# Editing a minibinder against a Chytriomycetaceae 5'-nucleotidase

Target 5'-nucleotidase: MTDQKPVLAVDMDEVLCGTAQALVNFHNEHYDTKLKVSDFITYHYEDVWGGSRQEAIDKVRKFYASDHFSDRMEPVPGAKEALTLLKSKFDIVIITARQEMVHAETHRFINEKYPGIFKEIHFANHFLTPEEATRLVSKTKGELCAEVGARILIDDSLQHAYDCASKGNQVFLFDHEGAYGWNKLPEDTPLPANITRVHEWSDIVNLLMADK

Starting binder: MEVSAEEFARYVKERARDPFDAEDVADEYFEGVSLESLREIAKNPDLPLMLKLYVHEAIKRRER

Folding the sequences together gives this model.
């Protein structure tokens, strides 16, 4: 017996904050490049800026330690306003793949930029210590959605969207202003019926608030 | 070419350290598969969704 609000799950990066732009700014300043977010047509950063995969991993770790990540990251336009409206109908949680090394900064950013909006933050990438290596705690976002009772996910990642959709959830594939090159599919590739591409937070409000 | 969704899922699970590096592992799985073969696999309407996605990602990467 429950009269609780339905749960809405929301991604962190590229949905709530402009991580790709911050990473681009970091890379341009530290490696003297002229990258743009539009250059990122895959999740494989080394395909964009060159070098080895290990070098790309190392650069991302340096980015996480930089002021570009901690101090200069901007919230996605319209997100706070939309979530304030959606909160009247949903309990809203964050489900993010962010690694443990940035959990504290994630909480700080949310407390500062989105005060009072989110019930919880769920990290798909639970820590794996040597002492806990006997248990694998990594989870897909579809698994986390099931655990928290969320049947709707907002995410910019095709992988997470397809995972959640394969489990029967509704997904809004976030593609702000159509600018997210990494979540484009070849022409004539239809999305699954339970994935809807959206370009603004206001699109999500219109779709989720209109049925009442 | 025929691709077993169960063998593919096991391949990814055994090699990915966590879910967010699974795309890289999937690309590795398809590395020896020609673009022509990938396009033929992509035409199969019965592929599970995740396999379908990874085939499309492999095509996208080859066509850059």
């Amino acid at each position: 017996m429950t009269d609780q609000k339905p749960v809405l799950a929301v991604d962190m990066d590229e949905v709530l904050c402009g991580t790709a732009q911050a990473l681009v700014n970091f890379h341009n300043e530290h490696y003297d490049t002229k990258l743009k977010v539009s250059d990122f047509i895959t999740y494989h950063y080394e395909d964009v800026w060159g070098g080895s995969r290990q070098e790309a991993i190392d650069k991302v770790r340096k980015f996480y330690a930089s002021d570009h990540f901690s101090d200069r990251m901007e919230p996605v336009p319209g997100a706070k306003e939309a979530l304030t409206l959606l909160k009247s109908k949903f309990d809203i949680v964050i489900i993010t793949a962010r690694q443990e090394m940035v959990h504290a900064e994630t909480h700080r950013f949310i407390n500062e930029k989105y005060p009072g909006i989110f019930k919880e933050i769920h990290f798909a990438n639970h820590f794996l210590t040597p002492e806990e290596a006997t248990r694998l705690v990594s989870k897909t976002k579809g698994e986390l959605c099931a655990e928290v009772g969320a049947r709707i996910l907002i995410d910019d990642s095709l992988q997470h969207a397809y995972d959640c959709a394969s489990k029967g959830n509704q997904v809004f594939l976030f593609d702000h202003e159509g600018a997210y090159g990494w979540n484009k599919l070849p022409e004539d590739t239809p999305l699954p019926a339970n994935i809807t591409r959206v370009h603004e937070w206001s699109d999500i409000v219109n779709l989720l608030m209109a049925d009442k | 070419m025929e691709v077993s969704a169960e063998e593919f899922a096991r391949y990814v699970k055994e090699r990915a350290r966590d879910p967010f590096d699974a795309e890289d592992v999937a690309d590795e799985y398809f590395e020896g598969v020609s673009l022509e073969s990938l396009r033929e696999i992509a035409k199969n309407p019965d592929l599970p969704l995740m396999l379908k996605l990874y085939v499309h990602e492999a095509i996208k990467r080859r066509e850059r």

All structures and outcomes here are computed predictions, not measurements.

## Trial 1: K60->V

Binder K60, in helix 4, hydrogen-bonds to the backbone of target I41, G181, W182 and K184. Does valine help, hurt or make no difference?

It is predicted to help, and the variant becomes the current lead. V60 packs against target L185 and P186, while binder H56, P19 and E23 gain contacts. This nonpolar patch probably suits a compact hydrophobic side chain.

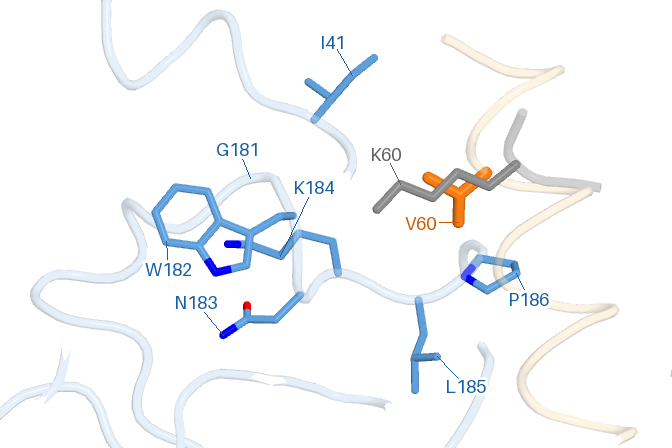
K60->V near target I41, L185 and P186, with the old side chain gray, the new one orange and target residues blue. Each close-up shows one of several predicted models, with close polar atoms joined by dashes; only those that persist from model to model count as bonds in the text.

## Trial 2: M50->T

Binder M50, in helix 4, rests against target Y162 and D163. Is threonine a good idea for predicted binding?

A bad idea: predicted affinity drops sharply, and the edit is discarded. No reliable pose emerges. Short, polar threonine probably cannot cover the tyrosine ring as methionine does.

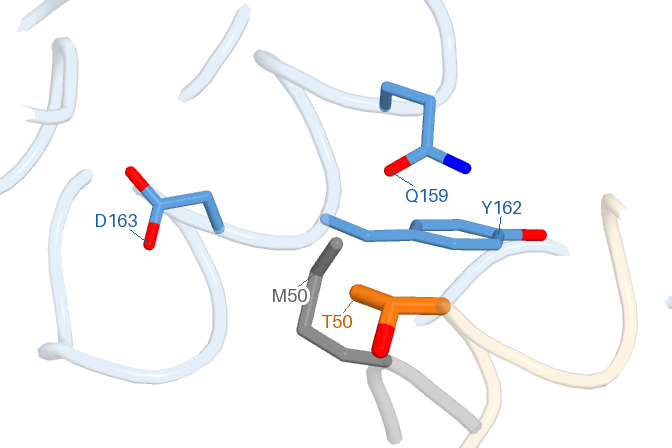
M50->T beside target Q159, Y162 and D163.

## Trial 3: F20->T + E23->S + L49->Q

In binder helix 2, F20 touches target H126, S138, K139 and T140, and E23 hydrogen-bonds to target H44 and Q159. Binder L49 lies against target Y162, A165, S166 and P192. How would you describe the impact of these edits?

Negative, most likely, so the current lead stays. The pose shifts, with T20 meeting target H126 and F127, S23 bonding only to H44, and Q49 keeping only Y162. Lost hydrophobic packing may matter, but no single edit can be blamed.

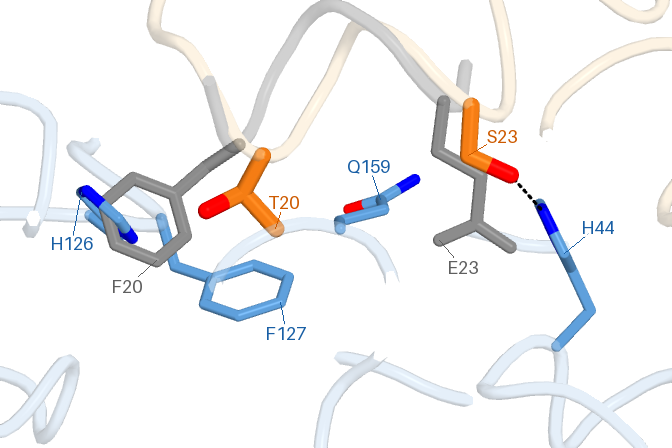
F20->T and E23->S near target H44, H126, F127 and Q159, with the old binder laid onto the new pose.

## Trial 4: V60->E

Binder V60 sits against target L185 and P186. Is the glutamate variant worth synthesizing if the goal is higher predicted affinity?

No, it is predicted to bind far worse and is set aside. It finds no convincing placement. Both charged residues tried here trail valine, suggesting a preference for nonpolar contact, and glutamate may also be repelled by target E187.

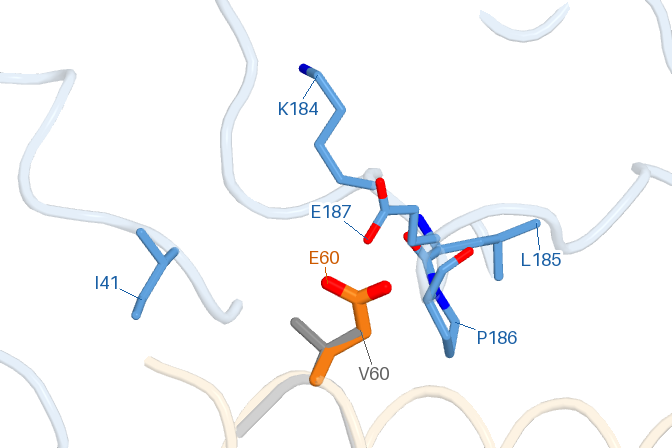
V60->E near target L185, P186 and E187, with the variant laid onto the earlier design's pose.

## Trial 5: L49->F + E63->Y + R64->W

Binder L49 contacts target Y162, A165, S166 and P192. At the binder's tail, E63 grazes target P186 and R64 leans on target I41. Is this variant predicted to hold the target more tightly?

Seemingly not; its predicted grip loosens greatly, and the edits are dropped. The binding position becomes uncertain. The bulky rings may crowd the interface, though their effects cannot be separated.

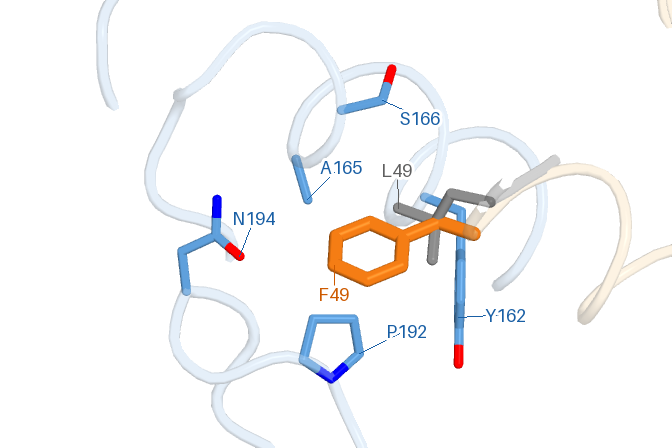
L49->F among target Y162, A165, S166 and P192.

## Trial 6: F20->H

Binder F20 packs against target H126, S138, K139 and T140. How is modelled binding affected by histidine?

Very negatively, the prediction says, so F20 stays. No dependable pose remains. Histidine is aromatic too, but smaller and more polar, so the site may need a larger, more hydrophobic ring.

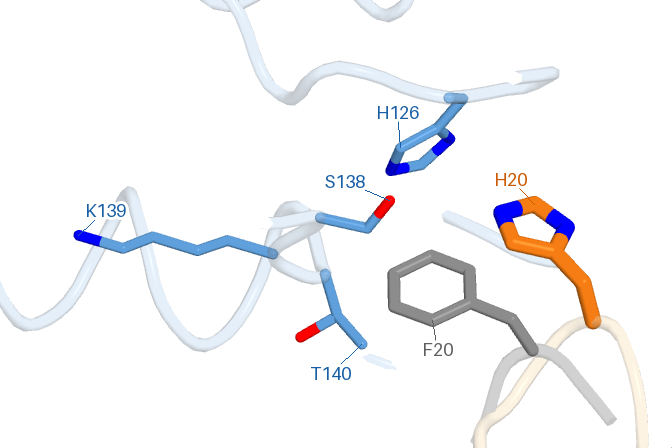
F20->H near target H126, S138, K139 and T140, with the variant laid onto the earlier design's pose.

## Trial 7: D27->E + L53->V + E57->D

Binder D27 only brushes target H44. In helix 4, binder L53 contacts target L158, Q159 and Y162, and binder E57 hydrogen-bonds to that same Q159. Do these edits help, hurt or change nothing?

They are predicted to hurt badly and are not kept. The complex has no trustworthy arrangement. Shortening binder residues 53 and 57 may leave target Q159 out of reach, but neither edit is tested alone.

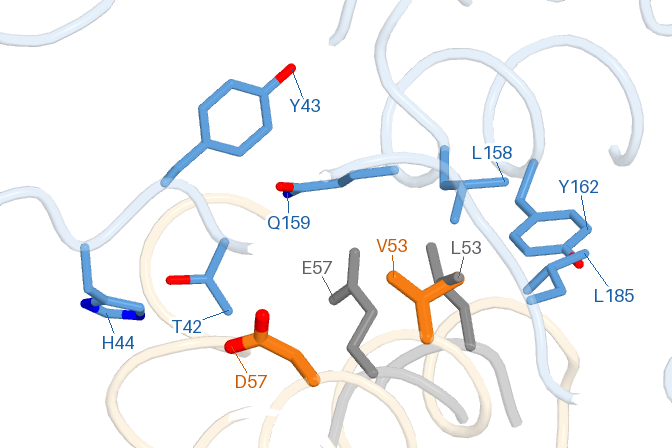
L53->V and E57->D near target L158, Q159 and Y162.

## Trial 8: L53->Y

Binder L53 lies against target L158, Q159 and Y162. Good idea or bad to put tyrosine there?

A good idea: predicted affinity rises greatly, making this the current lead. Y53 keeps the same partners, and its broad ring probably covers them more fully. The pose also shifts: binder D18 engages target H126, F127 and L128, while binder F20 leaves target H126, S138 and K139.

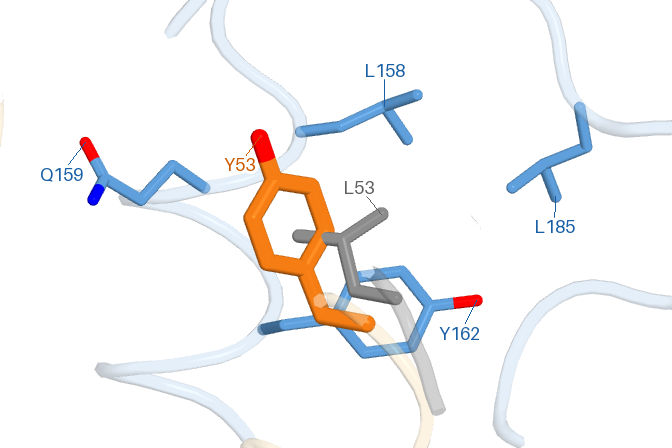
L53->Y beside target L158, Q159, Y162 and L185.

## Trial 9: S37->T

Binder S37, in helix 3, has no consistent contact with the target. What impact does threonine have?

Negligible, most likely, and the current lead keeps serine. T37 makes no lasting contact either, so its extra methyl group presumably adds nothing to the interface.

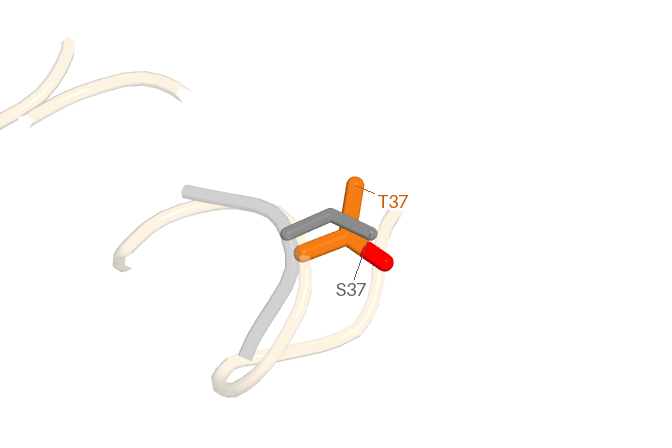
S37->T, with no target residue close enough to draw.

## Trial 10: D18->N

Binder D18, in a loop, touches target H126 and hydrogen-bonds to the backbone of target F127 and L128. Is the asparagine variant worth making, judging by its predicted affinity?

No, it is predicted to bind worse, so D18 stays. N18 still touches target H126 and bonds to its backbone, but loses the bonds to F127 and L128. A carboxylate, with both oxygens accepting hydrogen bonds, likely suits those backbone NH groups better than an amide.

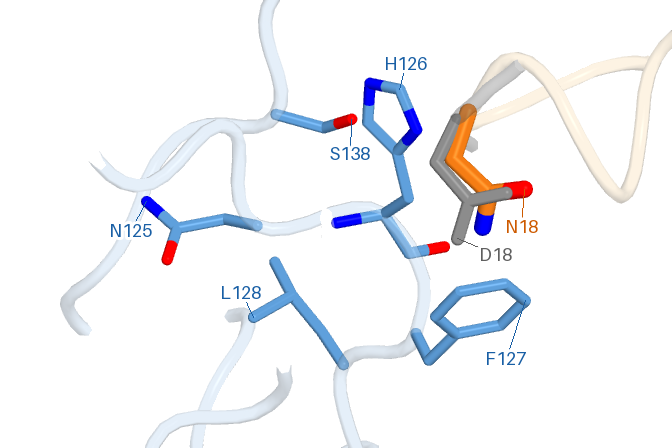
D18->N beside target H126, F127 and L128.

## Trial 11: R17->K + F20->Y + E63->L

Binder R17 skims target L128, T129, P130, A133 and S138. Binder F20 now rests on target H44, R53 and F127, and binder E63 has no regular partner. Is this variant expected to hold on more tightly?

Seemingly yes, by prediction, and it becomes the current lead. K17 packs against target L128 and A133, Y20 keeps phenylalanine's partners, and L63 meets target E187. Salt bridges form from binder R39 to target E187 and from binder R64 to target D47. Removing a negative charge near target E187 may help, but the credit belongs to the set.

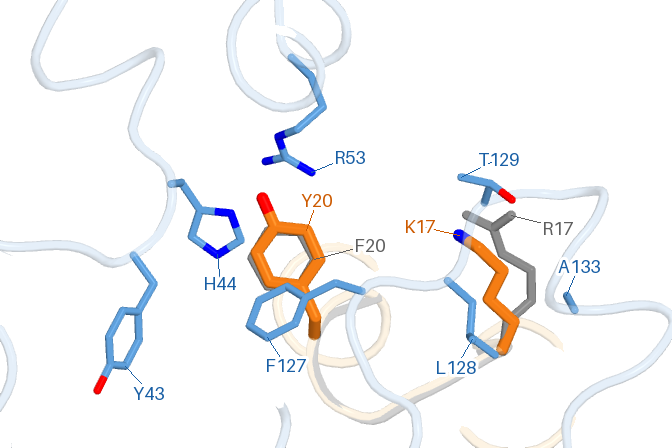
F20->Y and R17->K near target H44, R53, F127, L128 and A133.

## Trial 12: Y20->D + E23->Y + L63->E

Binder Y20 contacts target H44, R53 and F127. Binder E23 hydrogen-bonds to target H44 and touches Q159, while binder L63 meets target E187. How is computed binding affected?

Predicted binding suffers greatly, and the current lead stands. D20 sits against target H126 and F127, Y23 touches H44 without the hydrogen bond, and E63 disengages. Binder K17 and D18 also lose contacts, though binder D24 and R61 gain some. Losing the ring at position 20 plausibly contributes, but the edits are not tested separately.

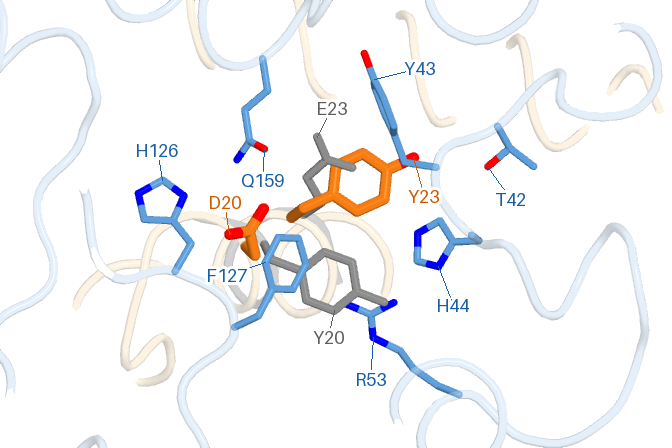
Y20->D and E23->Y near target H44, R53, H126, F127 and Q159.

## Trial 13: Y54->I

Binder Y54, in helix 4, hydrogen-bonds to target Q159. Does isoleucine help, hurt or leave things alone?

It hurts severely in the prediction and is discarded. No credible pose is found. Isoleucine has neither tyrosine's reach nor its hydroxyl, so it presumably cannot engage that glutamine.

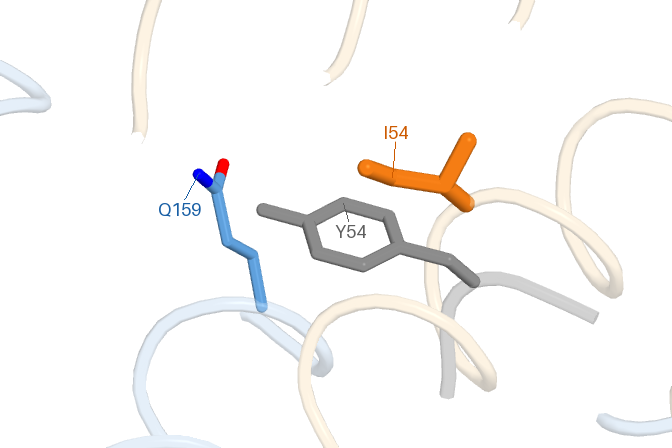
Y54->I beside target Q159.

## Trial 14: P19->I

Binder P19, in helix 2, packs against target H126 and T140, and its backbone hydrogen-bonds to target Q159. Is isoleucine a good idea?

A bad one; predicted binding drops, so proline stays. I19 keeps the packing but not the hydrogen bond. Binder K17 loses target A133, and binder D18 loses target H126 and its bond to F127. Proline's rigidity may hold the preceding loop in place.

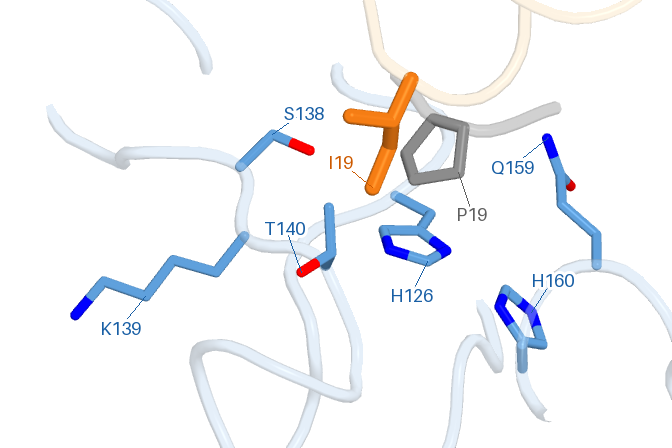
P19->I near target H126, T140 and Q159.

## Trial 15: P19->N

Binder P19 again starts against target H126 and T140, with its backbone bonded to Q159. How would you describe the impact of asparagine?

Negative, most likely, and the edit is not kept. N19 retains target T140 and the Q159 bond but loses H126, while binder E23 gains target Y43. Binder K17 and D18 lose the same contacts as with isoleucine, which points to proline's shaping of the backbone more than to polarity.

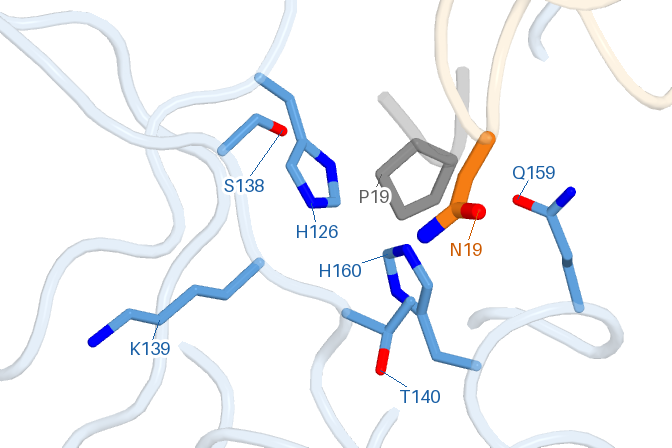
P19->N near target H126, T140 and Q159.

## The final design

The best design comes from trial 11. It carries R17->K + F20->Y + L53->Y + K60->V + E63->L and is predicted to bind far better than the start.

Final binder: MEVSAEEFARYVKERAKDPYDAEDVADEYFEGVSLESLREIAKNPDLPLMLKYYVHEAIVRRLR

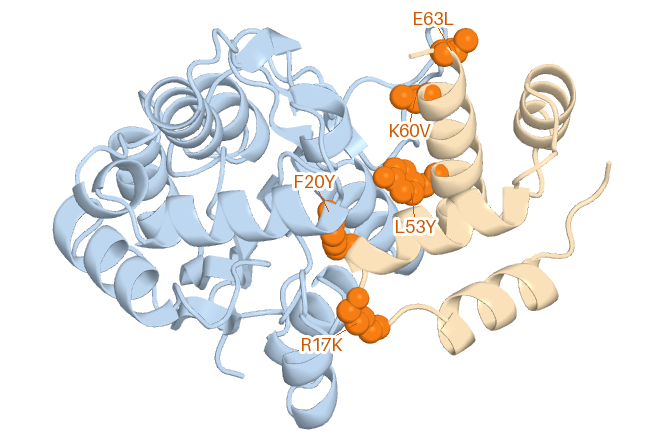
The final complex, with the target pale blue, the binder pale orange and side chains that differ from the start as orange spheres.

## What this target wants from a binder

The predictions favor large side chains from binder helix 4 against the target helix bearing L158, Q159 and Y162: methionine at 50, tyrosine at 53 for packing, and tyrosine at 54 for a hydrogen bond to Q159. Binder position 60 does best with a compact nonpolar residue near target P186.

Around target H126 to L128, they favor binder D18 for backbone hydrogen bonds, rigid P19, and phenylalanine or tyrosine at 20. Binder K17, E23, L49 and L63 also make contacts, but are edited only in groups, so their individual value is uncertain.

The predictions argue against shrinking binder residues 50 or 54, placing a charge at 60, putting a smaller polar residue at 20, and replacing D18 or P19. Even conservative-looking swaps, such as D18->N and F20->H, can cost predicted affinity.